Student: This site on elongation factor 1-beta from Nitrososphaerota is mostly beta strand, with greasy side chains among acids and bases. How can an antibody Fv cover the grease while satisfying the charges?

The target is: MAKVLMLIRVMPSDETVDLDGLVDKISKGLPEGIELRESKREPIAFGAESLLMAFTMPDEEGHAYALEEYLRSFPEIQEFVTEFVTRI

The starting design, numbered sequentially along each chain, is: VH: QVQLVESGGGLVKPGGSLRLSCAASGFTFSKYTMNWVRQAPGKGLEWVGRIDYDKDNPTTDHAAPVKGRFAISRDDSENTLYLQMNSLKTEDTAVYYCTTNLFSFVGSTLQTTSVWGQGTMVTVSS VL: DIQMTQSPSSLSASVGDRVTITCRAGQSIGKRLNWYQQKPGKAPKLLIYAAKYLASGVPSRFSGSGSGTDFTLTISSLQREDFATYYCQQHKGDDSFGGGTKVEIK

Predicted structure:
Amino acid sequence: MAKVLMLIRVMPSDETVDLDGLVDKISKGLPEGIELRESKREPIAFGAESLLMAFTMPDEEGHAYALEEYLRSFPEIQEFVTEFVTRI
Amino acid sequence: QVQLVESGGGLVKPGGSLRLSCAASGFTFSKYTMNWVRQAPGKGLEWVGRIDYDKDNPTTDHAAPVKGRFAISRDDSENTLYLQMNSLKTEDTAVYYCTTNLFSFVGSTLQTTSVWGQGTMVTVSS
Amino acid sequence: DIQMTQSPSSLSASVGDRVTITCRAGQSIGKRLNWYQQKPGKAPKLLIYAAKYLASGVPSRFSGSGSGTDFTLTISSLQREDFATYYCQQHKGDDSFGGGTKVEIK
Repeated sequence: MAKVLMLIRVMPSDETVDLDGLVDKISKGLPEGIELRESKREPIAFGAESLLMAFTMPDEEGHAYALEEYLRSFPEIQEFVTEFVTRI
Repeated sequence: QVQLVESGGGLVKPGGSLRLSCAASGFTFSKYTMNWVRQAPGKGLEWVGRIDYDKDNPTTDHAAPVKGRFAISRDDSENTLYLQMNSLKTEDTAVYYCTTNLFSFVGSTLQTTSVWGQGTMVTVSS
Repeated sequence: DIQMTQSPSSLSASVGDRVTITCRAGQSIGKRLNWYQQKPGKAPKLLIYAAKYLASGVPSRFSGSGSGTDFTLTISSLQREDFATYYCQQHKGDDSFGGGTKVEIK
């Protein structure tokens, strides 16, 4: 089965969130088949940052949903937006 | 520098076999799905197949015209992709490319590009 | 297998022209569409991924649009180096390419 790259922007719940710690937590509990390939901080406003996270997963139904439900489980995440999904 | 180099093309008679190799360098080969794409002289691009990345048993997919005759494999320790072609037909005559799409962050921007080899010519003729 | 119908098969244009190439999928593919450029004797080059995102190093005169079944590649002001053949590729199922559009000098 082919793989897809899913780029997600994650907005922390507030400016006190430890973004490096959040990346570590997300990475350690990922659903089976889903890999965090790379993440970067992005400034969005004075003093605030978001995370850009590049995930790979099998190009099958269910993986994107599982990742989204997993991310919803983090109180440190206010919201997240899928920027795109593309075959790699 | 990122590079893919195909080799192993040549002239073969119908019903024969040939194995193509694709040597990869400059990127983490074991973390990318690899594809074979062919192009008959003067014609368009045709996807041949893909192999995903998985430590134990990477899955493969093949286009209908080659299913059962072609097999894709990879050797991550040698950074090499293979295409085994059996029961070759004249309609398999083409330039064969290996290819992948790479991605990485440059700053906070995700950059994506394609990598293609120069291609290797396979001619199936009596 | 998802059929891709690309049109036109060829076109003639001058430097500075706005060029539009279309690709239609036989069933919905969402935004699972790439565009490639190929010059004679060379391997293809990725221009657009995920229907609208520019690949690294691709000039901003290239743009992609569409979702579902209908997709467009636009070159806003054709340059001399843009005379080439263009292919769409779907990647929702087994990959398939459109038949190509050859852009020739008028």

Tutor: Compare each mutant with the template, the best design so far. All structures and binding effects here are computed, and none are measured.

Student: Would heavy-chain F105L be a predicted gain or loss for binding?

Tutor: A gain, making this the template. In CDR-H3, leucine keeps the backbone hydrogen bond to target E38 and contacts with K40, L52 and A54, exchanging L7 for S39. The smaller hydrophobe may settle more easily here.

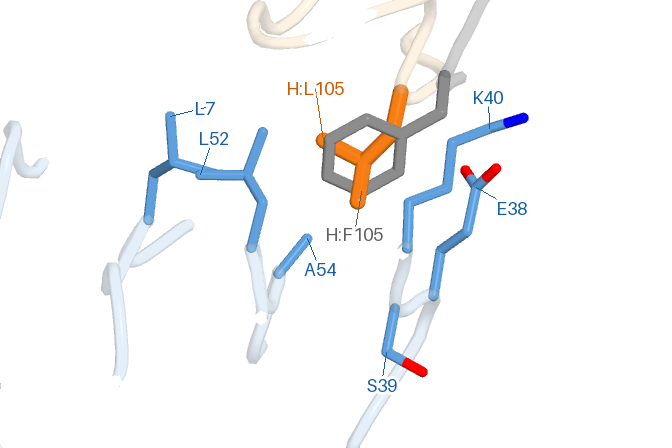
Heavy-chain F105L near target L7, E38, S39, K40, L52 and A54, with the old side chain gray, the new orange and the target blue. These views use one predicted model apiece and draw its polar contacts as dashes; the text follows the consensus of the predictions, so the two can differ.

Student: Is heavy-chain G107W with light-chain Y49F expected to hold the target more tightly?

Tutor: Seemingly not; its grip stays similar, so the template stands. CDR-H3 glycine grazes target K40 and L52, while tryptophan finds no lasting partner. Framework position 49 still lies against target F84, apparently without needing its hydroxyl.

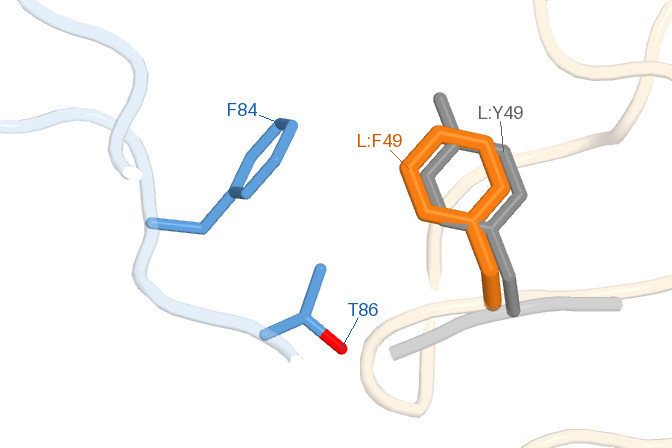
Light-chain Y49F near target F84 and T86.

Student: What is predicted for heavy-chain T112L with light-chain K92R?

Tutor: Improvement. Both are carried forward. CDR-H3 position 112 goes from no steady contact to brushing target T86 and I88, while CDR-L3 position 92 keeps its backbone bond to target R87. Heavy-chain D52 also gains a salt bridge to target K3. The interface may fit better overall, but neither change is isolated.

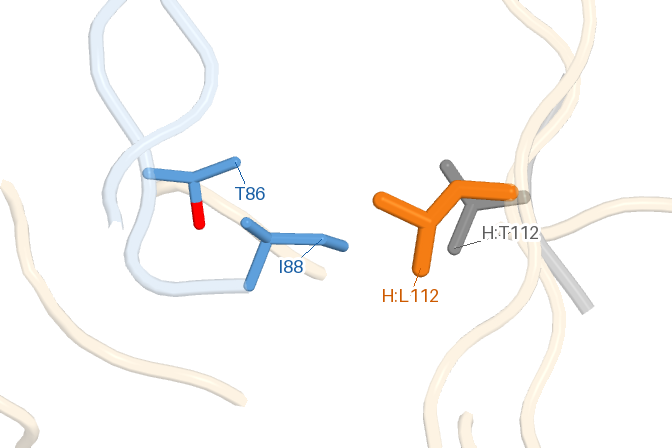
Heavy-chain T112L near target T86 and I88.

Student: Would heavy-chain R50E and L105F bring a modelled gain or loss?

Tutor: Neither one, so neither is kept. In CDR-H2, glutamate replaces a like-charge encounter with target R87 by a salt bridge, and phenylalanine reaches target L7 again. However, heavy-chain D52 loses its bridge to target K3, possibly offsetting this.

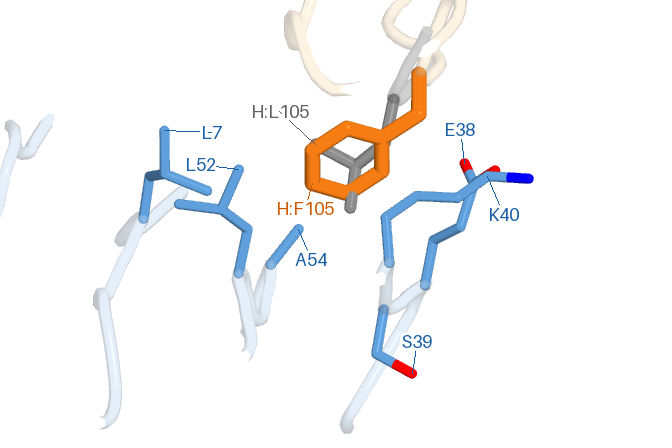
Heavy-chain L105F near target L7, E38, S39, K40, L52 and A54.

Student: Do heavy-chain T33D and L105R with light-chain R32N tighten the predicted hold?

Tutor: Seemingly not; it loosens greatly, and no reliable binding arrangement emerges. The changes remove CDR-L1's salt bridge to target D59, put a positive charge beside target K40 and L52, and add an acid where CDR-H1 skims target K3 and I88. Any could contribute, and all are dropped.

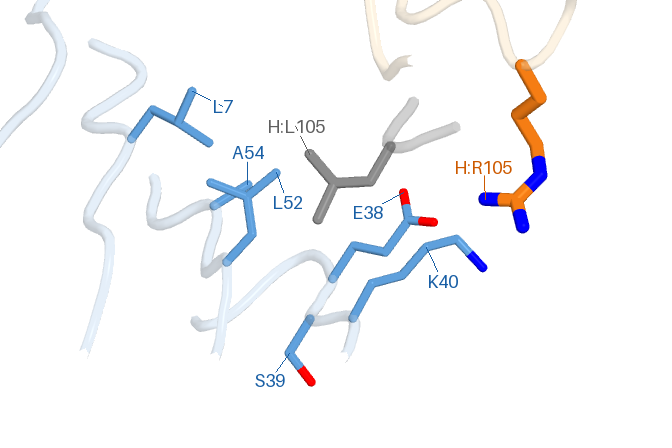
Heavy-chain L105R, laid onto the earlier design's pose, near target L7, E38, S39, K40, L52 and A54.

Student: What word describes the computed effect of heavy-chain Y53G with light-chain D94G?

Tutor: Decline, a steep one, leaving the template unchanged and the mutant's placement uncertain. The CDR-H2 tyrosine rests against target K3 and hydrogen-bonds to R37 and T56, which glycine cannot reproduce. CDR-L3 aspartate binds target R87 through its backbone, which glycine might make too flexible.

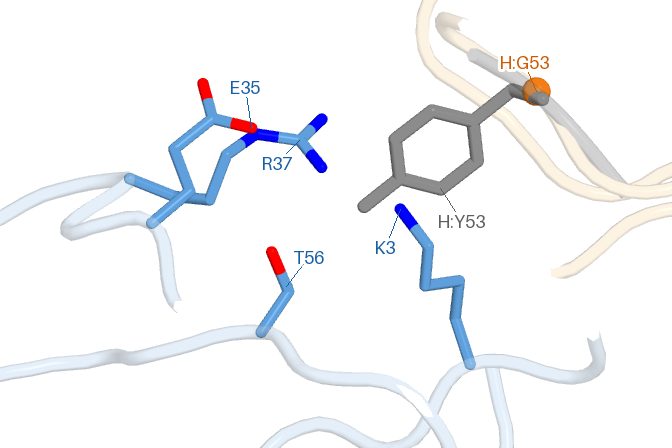
Heavy-chain Y53G near target K3, E35, R37 and T56.

Student: Is heavy-chain F103Y with light-chain Y49M an expected gain or loss?

Tutor: A loss, so both are discarded. The CDR-H3 ring keeps target L5, R37 and I88 and adds a hydrogen bond to R37, while methionine keeps target T86 but loses F84. A hydroxyl may be costly among hydrophobes, or the lost aromatic contact may matter.

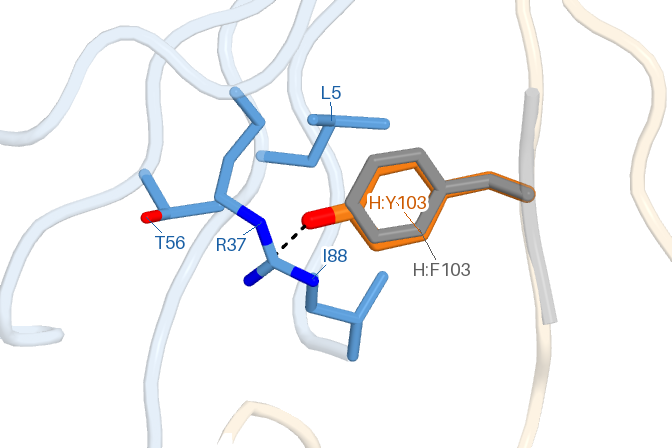
Heavy-chain F103Y near target L5, R37, T56 and I88.

Student: Do heavy-chain L105F and S108T with light-chain H91D grip more tightly in the model?

Tutor: Seemingly yes, and this becomes the template. CDR-L3 aspartate keeps histidine's bonds to target R87 and adds one to T86; an acid plausibly suits that basic neighbor. Light-chain R92 gains a bridge to target D59. In CDR-H3, phenylalanine covers the same patch as leucine and threonine stays against target E42, though each loses a backbone bond. The credit cannot be divided.

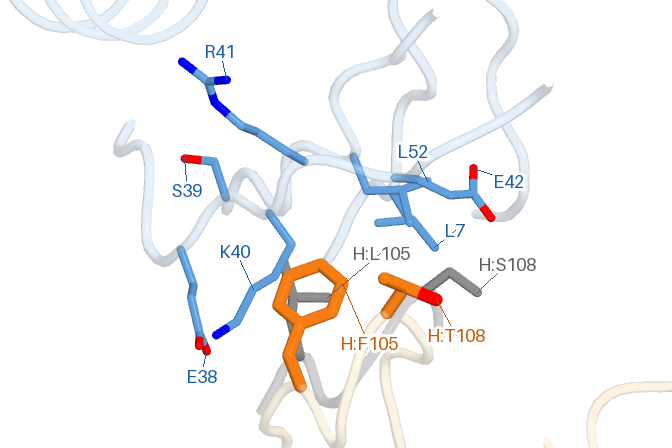
Heavy-chain L105F and S108T near target L7, E38, S39, K40, R41, E42 and L52.

Student: What binding consequence is predicted for heavy-chain S30G?

Tutor: None, and serine stays. Neither residue at this CDR-H1 position steadily touches the target, so there is presumably little to lose.

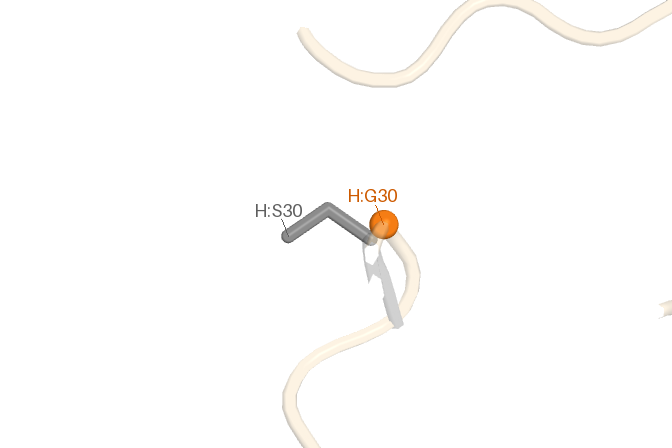
Heavy-chain S30G, with no target residue close enough to draw.

Student: Would heavy-chain Y32I be a computed gain or loss?

Tutor: Neither one, so tyrosine remains. Both side chains only graze target R37 from CDR-H1. Bonds elsewhere to target M1, D59 and I88 disappear, and the contacts do not explain why that costs so little.

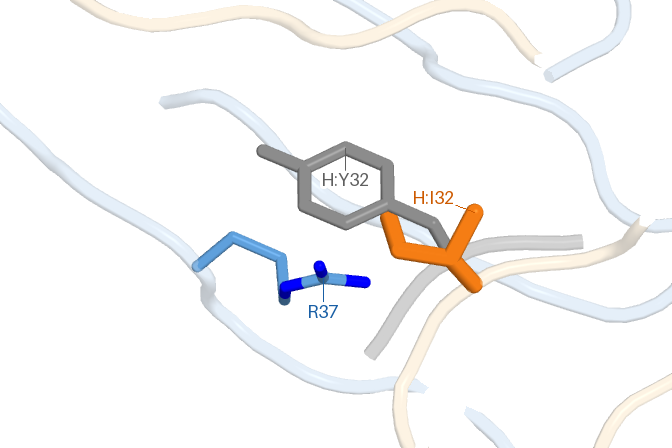
Heavy-chain Y32I near target R37.

Student: Should heavy-chain Y53H and T59V with light-chain Y49I hold on more tightly?

Tutor: Seemingly not; the predicted grip loosens sharply, and the template stays. Histidine loses tyrosine's bonds to target R37 and T56, and CDR-H2 valine lacks the hydroxyl that binds target M1's backbone. Isoleucine keeps target F84 and T86, so suspicion falls on the missing hydrogen bonds.

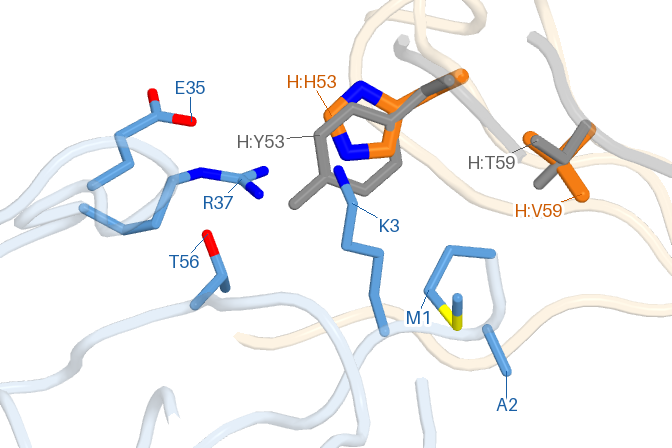
Heavy-chain Y53H and T59V near target M1, A2, K3, E35, R37 and T56.

Student: Give a verdict on the modelled effect of heavy-chain D52W and F103I.

Tutor: Decline, and a large one; neither is kept. CDR-H2 tryptophan still touches target K3 but gives up aspartate's bond to M1's backbone. Isoleucine keeps target L5, R37 and I88 but loses T56. Bulk at a polar spot and reduced coverage could both hurt.

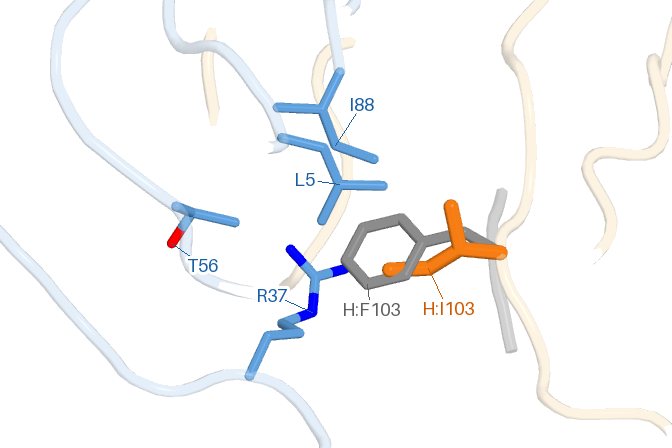
Heavy-chain F103I near target L5, R37, T56 and I88.

Student: Is light-chain Y53R a predicted gain or loss?

Tutor: Neither one, so the template holds. In CDR-L2, arginine preserves the bond to target E83's backbone and the contact with F84, and adds a salt bridge to E83. That bridge may merely repay the cost of displacing water.

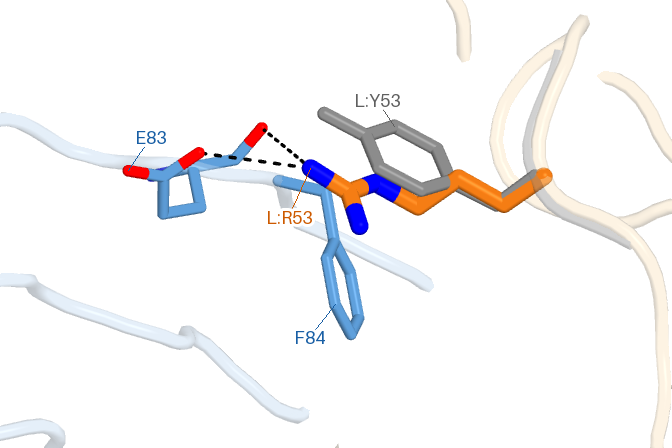
Light-chain Y53R near target E83 and F84.

Student: Are heavy-chain Y32L and Y53D with light-chain Y49N expected to grip more tightly?

Tutor: Seemingly not; the grip stays similar, and none is adopted. Leucine loses a faint contact with target R37. Aspartate trades tyrosine's hydrogen bonds for a salt bridge to target K3, while asparagine gives up target F84 but hydrogen-bonds to T86. These new polar links may compensate, so neither tyrosine appears indispensable.

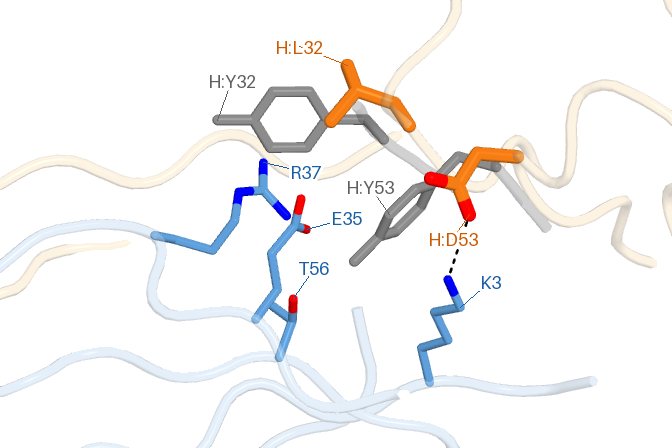
Heavy-chain Y53D and Y32L near target K3, E35, R37 and T56.

Student: What verdict fits the predicted effect of heavy-chain F105W and T108W?

Tutor: None; the template is retained. W105 covers the same patch and adds a hydrogen bond to target E38, and W108 spreads from target E42 across K40 to P43. Heavy-chain L110 loses target L5 and A54, however, so added bulk may simply redistribute the packing.

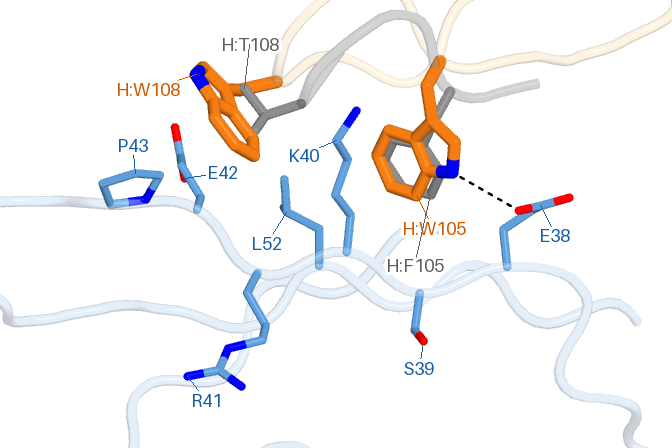
Heavy-chain F105W and T108W near target E38, S39, K40, R41, E42, P43 and L52.

Student: Would heavy-chain S104G with light-chain G30S and Y53R be a computed gain or loss?

Tutor: Neither one, and none is carried forward. CDR-H3 position 104 still just skims target E38, and CDR-L1 position 30 stays out of steady contact. Arginine again bridges to target E83 without evident benefit.

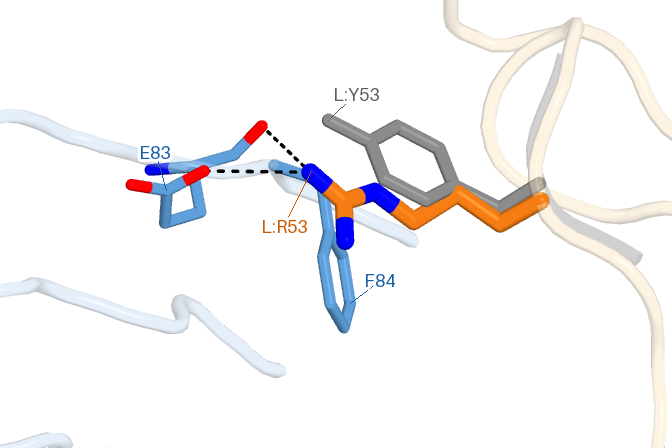
Light-chain Y53R near target E83 and F84.

Student: Which design is best overall?

Tutor: The template with heavy-chain S108T and T112L and light-chain H91D and K92R, with heavy-chain F105 restored. It is predicted to bind far better than the start, through a confidently modelled interface.

Its sequence is: VH: QVQLVESGGGLVKPGGSLRLSCAASGFTFSKYTMNWVRQAPGKGLEWVGRIDYDKDNPTTDHAAPVKGRFAISRDDSENTLYLQMNSLKTEDTAVYYCTTNLFSFVGTTLQLTSVWGQGTMVTVSS VL: DIQMTQSPSSLSASVGDRVTITCRAGQSIGKRLNWYQQKPGKAPKLLIYAAKYLASGVPSRFSGSGSGTDFTLTISSLQREDFATYYCQQDRGDDSFGGGTKVEIK

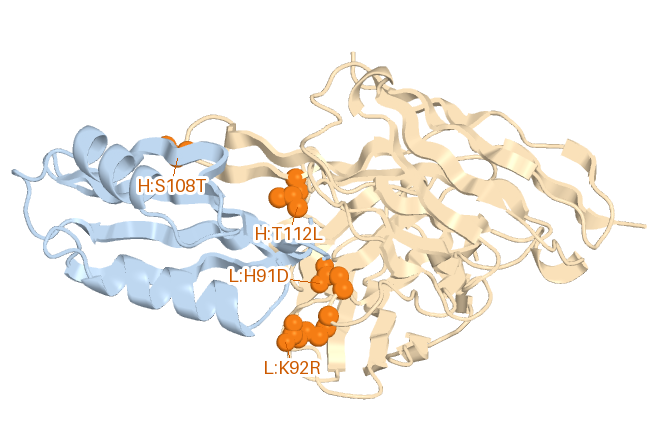
The final complex, with the target pale blue, the binder pale orange and side chains differing from the start as orange spheres.

Student: What does this target want from a binder?

Tutor: The predictions favor a hydrophobic CDR-H3 flanked by polar anchors. Heavy-chain F103, L110 and L112 cover target L5, with L110 also reaching L7, A54 and F84. Heavy-chain position 105 accommodates leucine, phenylalanine or tryptophan against the strand from target E38 to K40.

Heavy-chain D52, Y53 and T59 supply hydrogen bonds around the target's N-terminus, R37 and T56, though aspartate at 53 can pair with K3 instead. Heavy-chain K31 offers a positive charge to target E35.

Near the target's C-terminus, the favored light chain has acids D91 and D95 around R87, arginines R32 and R92 facing D59, and side chains at 49 and 53 that meet E83, F84 and T86.

The predictions caution against stripping polar anchors without replacement, altering heavy-chain F103 or putting charge at heavy-chain 105, though each warning rests on combined changes. Extra bulk or another salt bridge at the rim brings no expected advantage.